An arginine sat among phenylalanines at the centre of this site, offering a positive charge and hydrogen bonds in a largely greasy patch. The target was a dinitrogenase iron-molybdenum cofactor biosynthesis domain-containing protein from Desulfosporosinus, and the binder was a 65-residue helical minibinder. Every structure here, and every verdict on binding, came from a prediction model's calculations, not from the laboratory.

Target sequence: MVIAIASIGGEISPHFGHSDGCMIYSLANQELTVNEFVNNPLARIKQGLFRQNHGKDNCSCRFFAEFLLHEIQFDVLVTGHIGDAASQLLSRRGVEVIANTKGNISDYLREYISKKGLTCPAFALS
Starting binder sequence: SNTPAAKARRRERRDRRLTPRKVRPFREIIATFGGDDRRFLQEALPEILRLDAREEAEDEAEAAQ

Backbone model:
Amino acid sequence: MVIAIASIGGEISPHFGHSDGCMIYSLANQELTVNEFVNNPLARIKQGLFRQNHGKDNCSCRFFAEFLLHEIQFDVLVTGHIGDAASQLLSRRGVEVIANTKGNISDYLREYISKKGLTCPAFALS
Amino acid sequence: SNTPAAKARRRERRDRRLTPRKVRPFREIIATFGGDDRRFLQEALPEILRLDAREEAEDEAEAAQ
Repeated sequence: MVIAIASIGGEISPHFGHSDGCMIYSLANQELTVNEFVNNPLARIKQGLFRQNHGKDNCSCRFFAEFLLHEIQFDVLVTGHIGDAASQLLSRRGVEVIANTKGNISDYLREYISKKGLTCPAFALS
Repeated sequence: SNTPAAKARRRERRDRRLTPRKVRPFREIIATFGGDDRRFLQEALPEILRLDAREEAEDEAEAAQ
């Protein structure tokens, strides 16, 4: 099982389309391991005419969702807000969307690991 | 030259050339958008490509350490 968590600054991103990218975790043999980070292609686009008043939230969510689906196979997305178009796209592809989540990623995963009885070497060091 | 390390680097480069590279699907994804959204993404595409190339170069530099 592969879990993507939308990330900004070590926190679960409040908005999927404005995230820095997704942290990718794998669950195999009851062990949760950190695999990689997938950058959001729009995360570092600078202001200017690009920030003019139009529906960027839906555009950025759907664009990143499509990109993420091309980059990696995953089963679950954890994020804050995500636009309906992006959420429906992911659901049609068999991805479970856990939206409107907030807080520190490490704390979230610590609870997830505890509830599931899993192990994760990256979090065993604390 | 022909040191074992130089030979390993040449094999690695050859193997990387034979491994399929991920196709960056930016144009294909943008084509699925319409109206102002497509126009915005098309205007952003040169910067998206520049940043993607920079990230690839940074990843390659880290892998070479």

That arginine was the target's R62. Around it lay the target's C59, F63 and F67, with F50 to one side and the acidic E71 to the other. Loop residues P41, L42, R44 and I45 formed a further edge. The starting binder covered the patch with helices 2 and 3 and the loop joining them. From helix 2, I29 reached F63, E66, F67 and H70 of the target; from the loop, F33 covered C59, R62 and F63; from helix 3, F40 and L41 added more greasy surface.

Each design below was compared with the incumbent, the best design so far. The starting binder was the first incumbent.

## Design 1: I29->D and D37->R

Two substitutions were made together. In helix 2, I29 was buried against the target's F63, E66, F67 and H70. In helix 3, D37 lay against the target's C59. One change put a negative charge in place of a greasy side chain; the other reversed a charge.

The predicted effect was strongly negative, and the incumbent stayed. The model gave no reliable placement for either new side chain, so new contacts could not be read. A likely reason is that aspartate at 29 set a charge against the phenylalanines, though the pair left the blame unresolved.

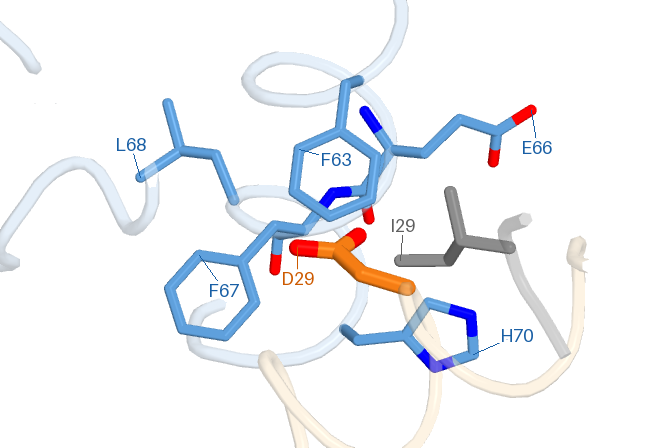
I29->D laid onto the earlier design's pose, near the target's F63, E66, F67, L68 and H70, with the old side chain gray, the new one orange and the target's residues blue. Here and below, any dashes link polar atoms that lie close in one sampled model; the text follows the consensus of the predictions, so the two can differ.

## Design 2: P25->I and F26->M

Both substitutions fell in helix 2. P25 touched the target's F67 and H70, while its neighbour F26 touched the target's P41 and F67.

Predicted affinity rose plainly, and this design became the incumbent. I25 kept both of its predecessor's contacts, and M26 kept P41 and F67 while adding F63. The whole pose shifted: the binder's R21 took over from R24 in a salt bridge with the target's E71, and K22 now also reached F67. The extra greasy contact at F63 may have helped, but the two substitutions and the shift cannot be separated.

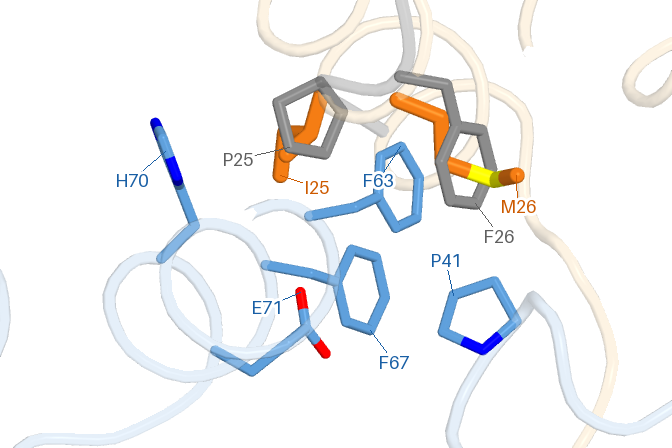
P25->I and F26->M near the target's P41, F63, F67, H70 and E71.

## Design 3: D37->E

D37, in helix 3, rested against the target's C59. This substitution kept the negative charge and lengthened the side chain.

By the computed score the design was neither superior nor inferior, so the incumbent remained. E37 still met C59. The unchanged charge and the preserved contact probably account for the flat result.

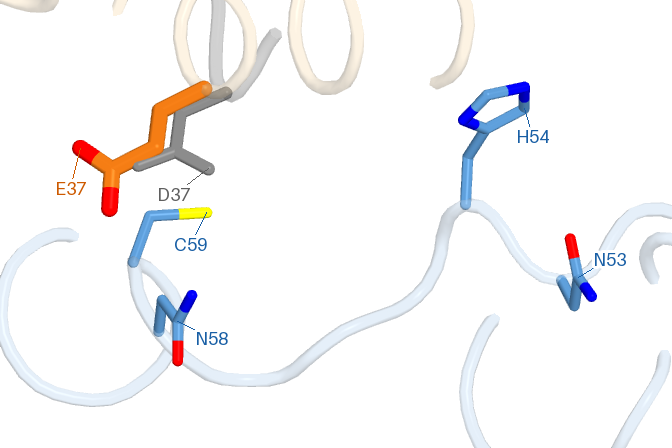
D37->E near the target's N53, H54, N58 and C59.

## Design 4: F33->N and D52->S

F33, in the loop between helices 2 and 3, covered the target's C59, R62 and F63. D52, in helix 3, held a salt bridge with the target's R44. The substitutions replaced an aromatic ring with a small amide and a charge with a hydroxyl.

The predicted effect was neutral overall, and the incumbent was kept. N33 made a hydrogen bond to R62 in place of the ring's broad contact, and S52 still touched R44 without the salt bridge. The new polar bond may have offset some of the lost packing, although two changes made together could also have masked each other.

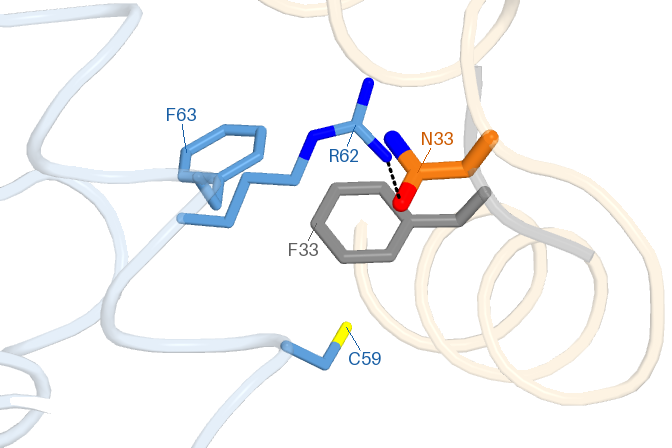
F33->N near the target's C59, R62 and F63.

## Design 5: L18->M and F33->L

L18, in the loop before helix 2, only grazed the target's R44. F33 again supplied its aromatic cover over the target's C59, R62 and F63.

Predicted affinity fell, and the incumbent stood. M18 remained a marginal neighbour of R44, while L33 kept only R62. Elsewhere, the binder's T32 lost its hydrogen bond to R62, and I30 lost F63. The smaller, non-aromatic side chain at 33 probably left more of the patch uncovered, but L18->M was not tested apart from it.

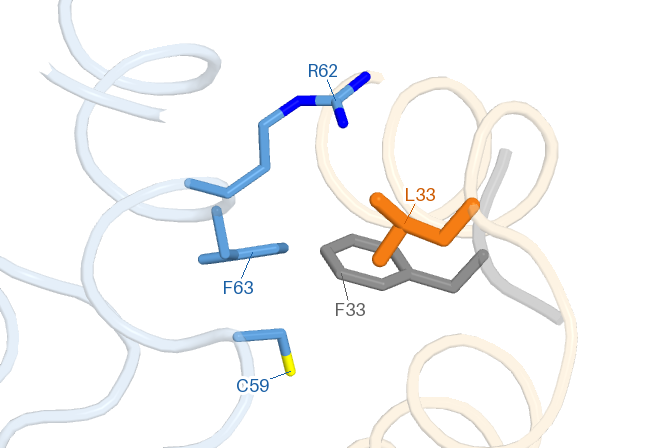
F33->L near the target's C59, R62 and F63.

## Design 6: D15->H and E47->V

These substitutions lay at the rim. D15, in helix 1, came just within reach of the target's N39. E47, in helix 3, had no lasting contact with the target in the incumbent.

No meaningful change was predicted, and neither substitution was carried forward. H15 stayed at the same fringe of N39, and V47 found no stable partner. Side chains with so little contact probably had little to lose.

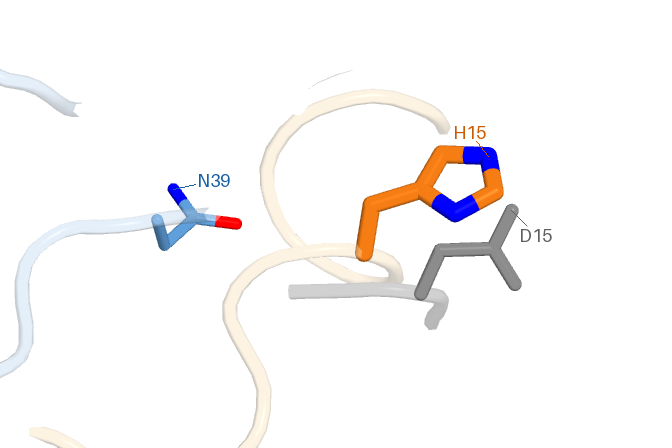
D15->H near the target's N39.

## Design 7: D15->E

Here D15, at the edge of N39 on the target, was changed alone, gaining length but keeping its negative charge.

The design scored level with the incumbent, which stayed in place. E15 made slight contact with the target's F37 as well as N39, while the binder's F40, in helix 3, gave up its contact with H54. The conserved charge and the marginal position both fit a neutral prediction.

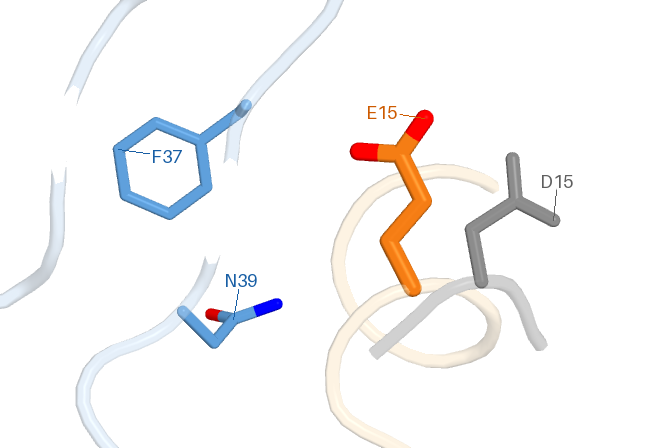
D15->E near the target's F37 and N39.

## Design 8: E47->R

E47, in helix 3, still had no steady contact with the target. The substitution reversed its charge and gave it a longer side chain.

Predicted affinity neither rose nor fell appreciably; the incumbent held. R47 now lay against the target's I45, but F40 lost H54. A charged side chain probably gained little from a greasy partner such as I45.

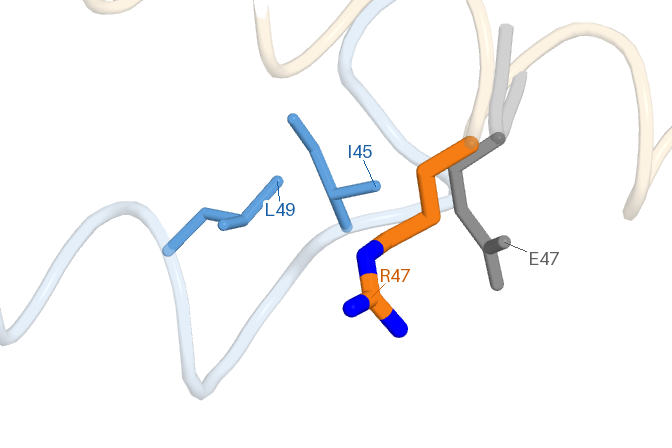
E47->R near the target's I45 and L49.

## Design 9: F40->W

F40, in helix 3, touched the target's L49, F50, N53 and H54. Tryptophan offered a larger aromatic surface at the same place.

The predicted effect was close to nil, leaving the incumbent unchanged. W40 kept only L49 among those contacts. The contacts alone would have suggested a loss, so they do not explain why the score held; the retained aromatic character may have helped.

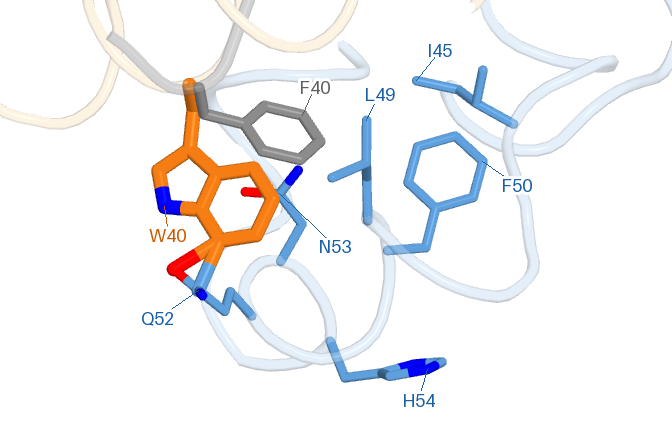
F40->W near the target's I45, L49, F50, Q52, N53 and H54.

## Design 10: D36->E

D36 began helix 3 beside the interface, without a dependable contact to the target. The substitution added length and retained the acid.

By the score, the design was on a par with the incumbent and did not replace it. E36 found no dependable partner either. With the charge unchanged and no contact at stake, a neutral result was unsurprising.

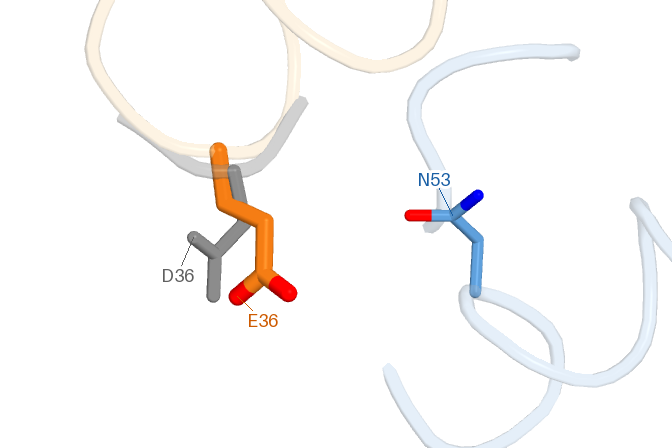
D36->E near the target's N53.

## Design 11: R16->N

R16, in helix 1, lay against the target's N39, with its positive charge near that of the target's R44. Asparagine removed the charge and shortened the side chain.

Predicted affinity stayed about level, so R16 was retained. N16 still met N39, now without the repulsion from R44. In the same model, however, the binder's I25 lost F67 and F40 lost H54. Relief from the unfavourable charge pairing may have been balanced by those losses.

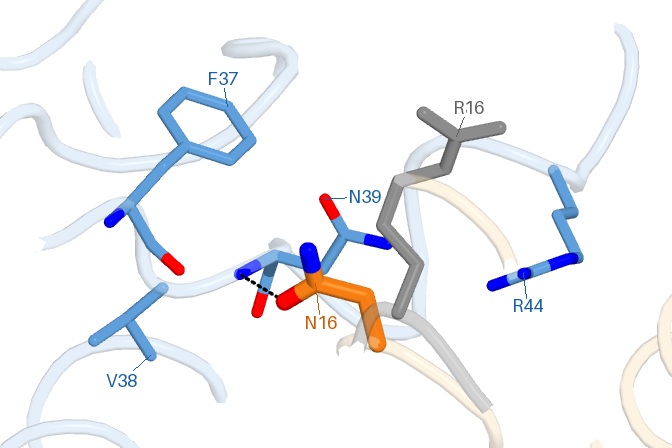
R16->N near the target's F37, V38, N39 and R44.

## Design 12: F40->I and E55->K

Both positions were in helix 3. F40 spread over the target's L49, F50, N53 and H54; E55 touched the target's R44 and formed a salt bridge with it.

The pair left the predicted binding essentially unchanged, and the incumbent remained. I40 kept F50 alone. K55 still lay along R44, but its positive charge could no longer form the salt bridge. In helix 1, R11 gained a hydrogen bond to the backbone of the target's N35, and E12 reached F37. Those gains may have compensated for the losses, though the separate effects stayed hidden.

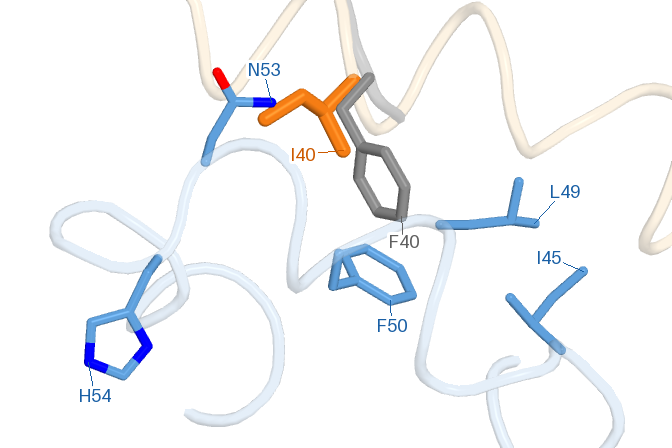
F40->I near the target's I45, L49, F50, N53 and H54.

## Design 13: E47->N

E47 was changed once more at its loosely engaged place in helix 3, this time to a shorter, uncharged amide.

The computed score gave no clear preference, and the substitution was not adopted. N47 made no steady contact with the target. Two contacts faded elsewhere: the binder's K22 with E71, and F40 with H54. Position 47 probably contributed too little for its loss of charge to matter.

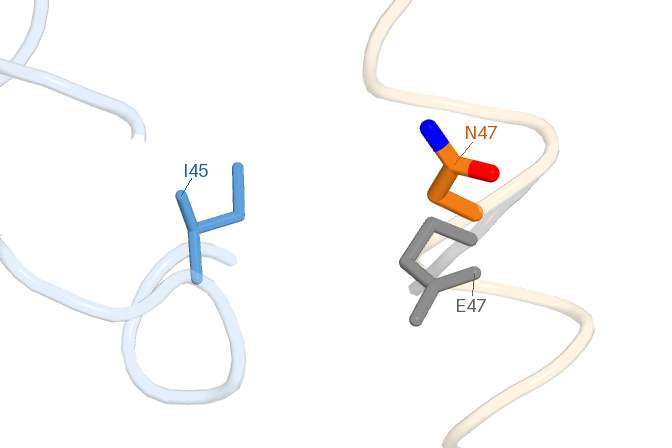
E47->N near the target's I45.

## Design 14: K22->D and F33->V

In helix 2, K22 touched the target's F67 and E71 and formed a salt bridge with E71. In the following loop, F33 covered the target's C59, R62 and F63.

The predicted effect was negative, and the incumbent survived. D22 kept F67 but faced E71 with a matching negative charge. V33 retained only a faint contact with R62, and T32 lost its hydrogen bond to that arginine. Charge repulsion at E71 probably contributed, but the smaller side chain at 33 changed at the same time.

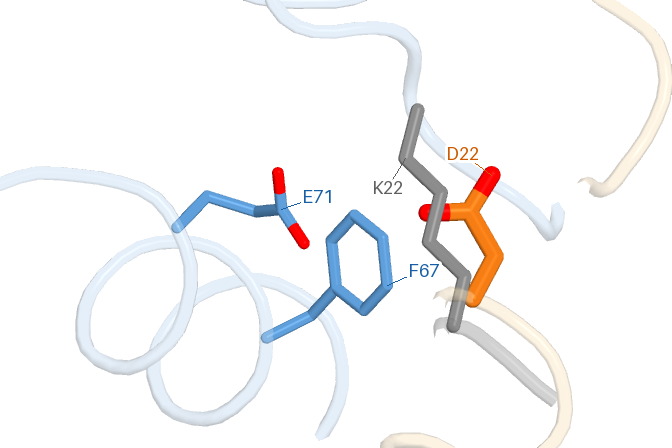
K22->D near the target's F67 and E71.

## Design 15: I48->V

I48, in helix 3, lay against the target's I45. Valine was slightly smaller and equally nonpolar.

The design was about equal to the incumbent by the score, and I48 stayed. V48 preserved the contact with I45. D37 gained a salt bridge with the target's K56, while F40 lost H54. The modest change in size, with greasy character intact, probably explains the small effect.

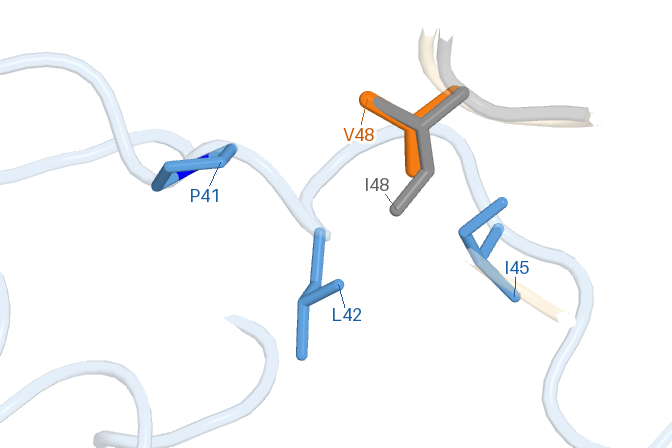
I48->V near the target's P41, L42 and I45.

## Design 16: F33->D and F40->R

Two aromatic side chains were replaced by charged ones. F33 covered the target's C59, R62 and F63 from the loop, and F40 met L49, F50, N53 and H54 from helix 3.

Predicted affinity dropped sharply, and the incumbent was kept. D33 formed a salt bridge with R62, and R40 made a hydrogen bond to N53, yet the greasy contacts of both rings were gone. T32 also lost its bond to R62, and L41 its contact with C59. The new polar bonds probably did not repay the lost aromatic cover; the share due to each substitution is unknown.

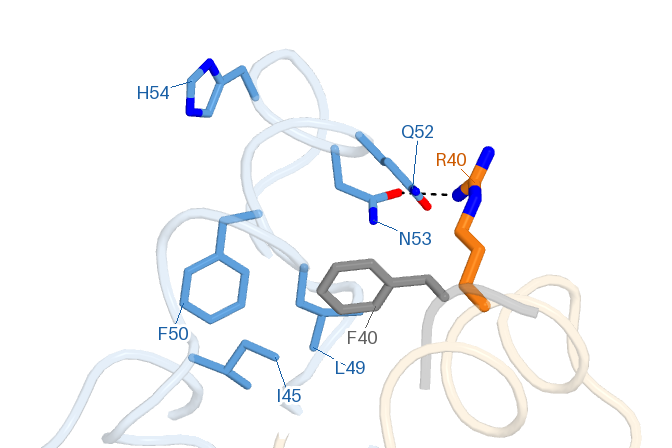
F40->R near the target's I45, L49, F50, Q52, N53 and H54.

## Design 17: K22->Q

K22 was changed alone. In helix 2, it touched the target's F67 and E71, with a salt bridge to the acid. Glutamine removed the positive charge but kept a polar side chain.

The design was plainly superior by the computed score and became the new incumbent. Q22 held on to both F67 and E71, replacing the salt bridge with a hydrogen bond. L18 gained P41 and E47 gained I45, whereas I25 lost F67 and I30 lost F63. These mixed contacts do not clearly explain the gain, though glutamine's polar yet uncharged character suited both neighbours.

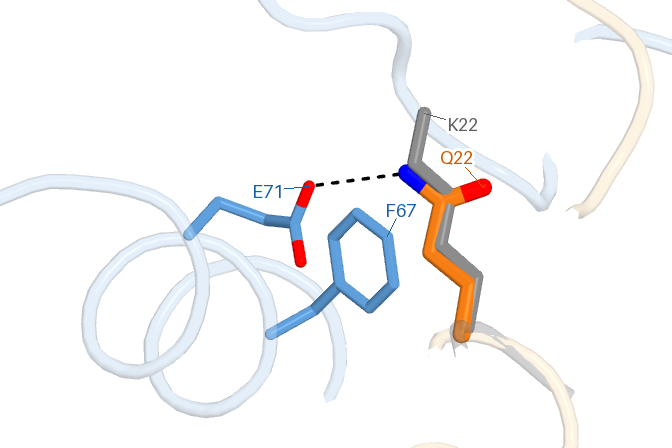
K22->Q near the target's F67 and E71.

## Design 18: F33->Y

In the loop, F33 still covered the target's C59, R62 and F63. Tyrosine kept the aromatic ring and added a hydroxyl.

No clear shift in affinity was predicted, so the incumbent kept its phenylalanine. Y33 retained all three contacts and added a hydrogen bond to the backbone of F63. I30 regained F63, but L18 lost P41. The preserved ring probably kept the position sound, while the added bond brought no visible advantage.

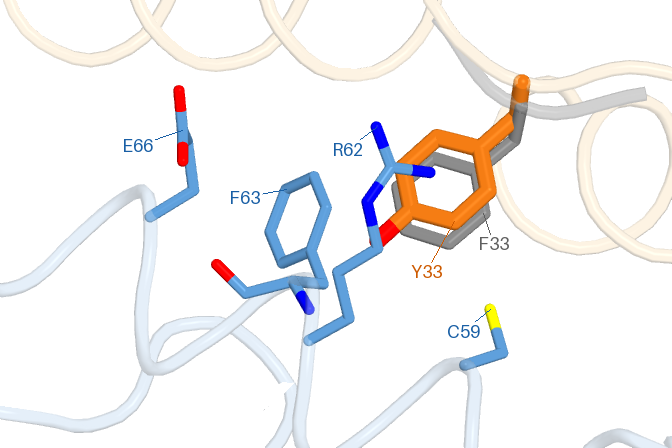
F33->Y near the target's C59, R62, F63 and E66.

## Design 19: Q22->L and F40->E

Q22, in helix 2, touched the target's F67 and E71 and hydrogen-bonded to E71. F40, in helix 3, now lay against the target's F50. The substitutions made the first position greasy and the second negatively charged.

The design was far inferior by the computed score, and the incumbent held. L22 kept F67 but lost E71, while E40 still met F50. I25 regained F67 and I30 regained F63, so contacts were not lost everywhere. Placing a charge against F50, an aromatic ring, may have been costly, but the pair does not show which substitution mattered more.

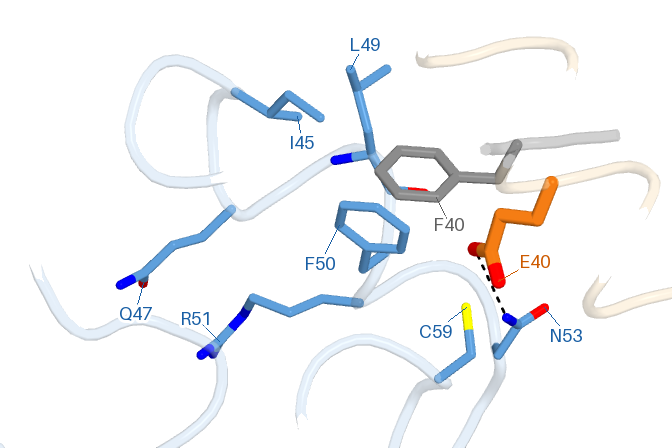
F40->E near the target's I45, Q47, L49, F50, R51, N53 and C59.

## What this target wanted from a binder

The overall best was the incumbent set by K22->Q, which also carried P25->I and F26->M. Its predicted affinity was far above that of the starting binder.

Final binder sequence: SNTPAAKARRRERRDRRLTPRQVRIMREIIATFGGDDRRFLQEALPEILRLDAREEAEDEAEAAQ

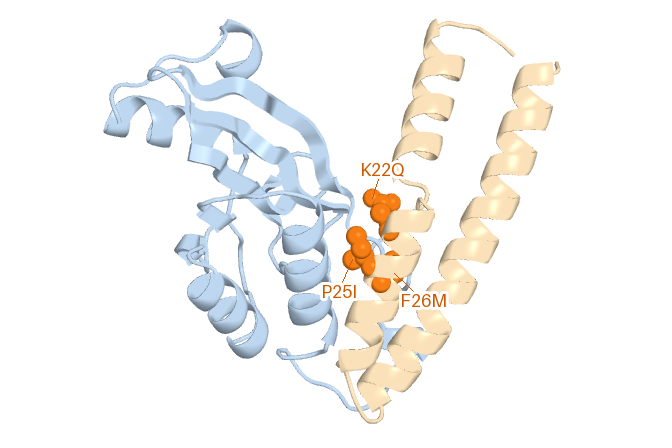
The whole final complex, with the target pale blue, the binder pale orange and the side chains that differ from the start shown as orange spheres.

The predictions favored a greasy core on helix 2. I25 and M26 improved the design as a pair, touching the target's P41, F63, F67 and H70. I29 reached deepest into this group, and its one replacement, aspartate, came with a large predicted loss. That made a nonpolar side chain the safer choice there, although D37->R was changed alongside it.

Position 22 favored a polar, uncharged side chain that could meet both F67 and E71. Glutamine outscored lysine in a test of that change alone. Aspartate and leucine appeared in weaker designs, each with a second substitution, so the warnings against a negative or purely greasy side chain there are tentative.

At 33, an aromatic ring over C59, R62 and F63 was the best-supported choice: phenylalanine and tyrosine scored alike. Asparagine was tolerated in a pair, while leucine, valine and aspartate appeared in losing pairs. The unaltered T32 also deserves care, because its hydrogen bond to R62 disappeared in those same three losing designs. That is an association, not proof of cause.

Position 40 accepted tryptophan alone and isoleucine in a pair. Both designs with a charge there fell sharply, but each had another substitution, so avoiding charge is a sensible caution, not a settled rule. At 37, either acid served beside C59.

The rim was more forgiving. Positions 15, 16, 36 and 47 tolerated their tested changes, and 48 accepted a slightly smaller greasy side chain. Acids at 52 and 55 could pair with R44, yet losing either salt bridge in a paired design brought no clear penalty. The predictions therefore favored protecting the greasy centre first, matching polar groups to R62 and E71 next, and expecting less from changes at the edge.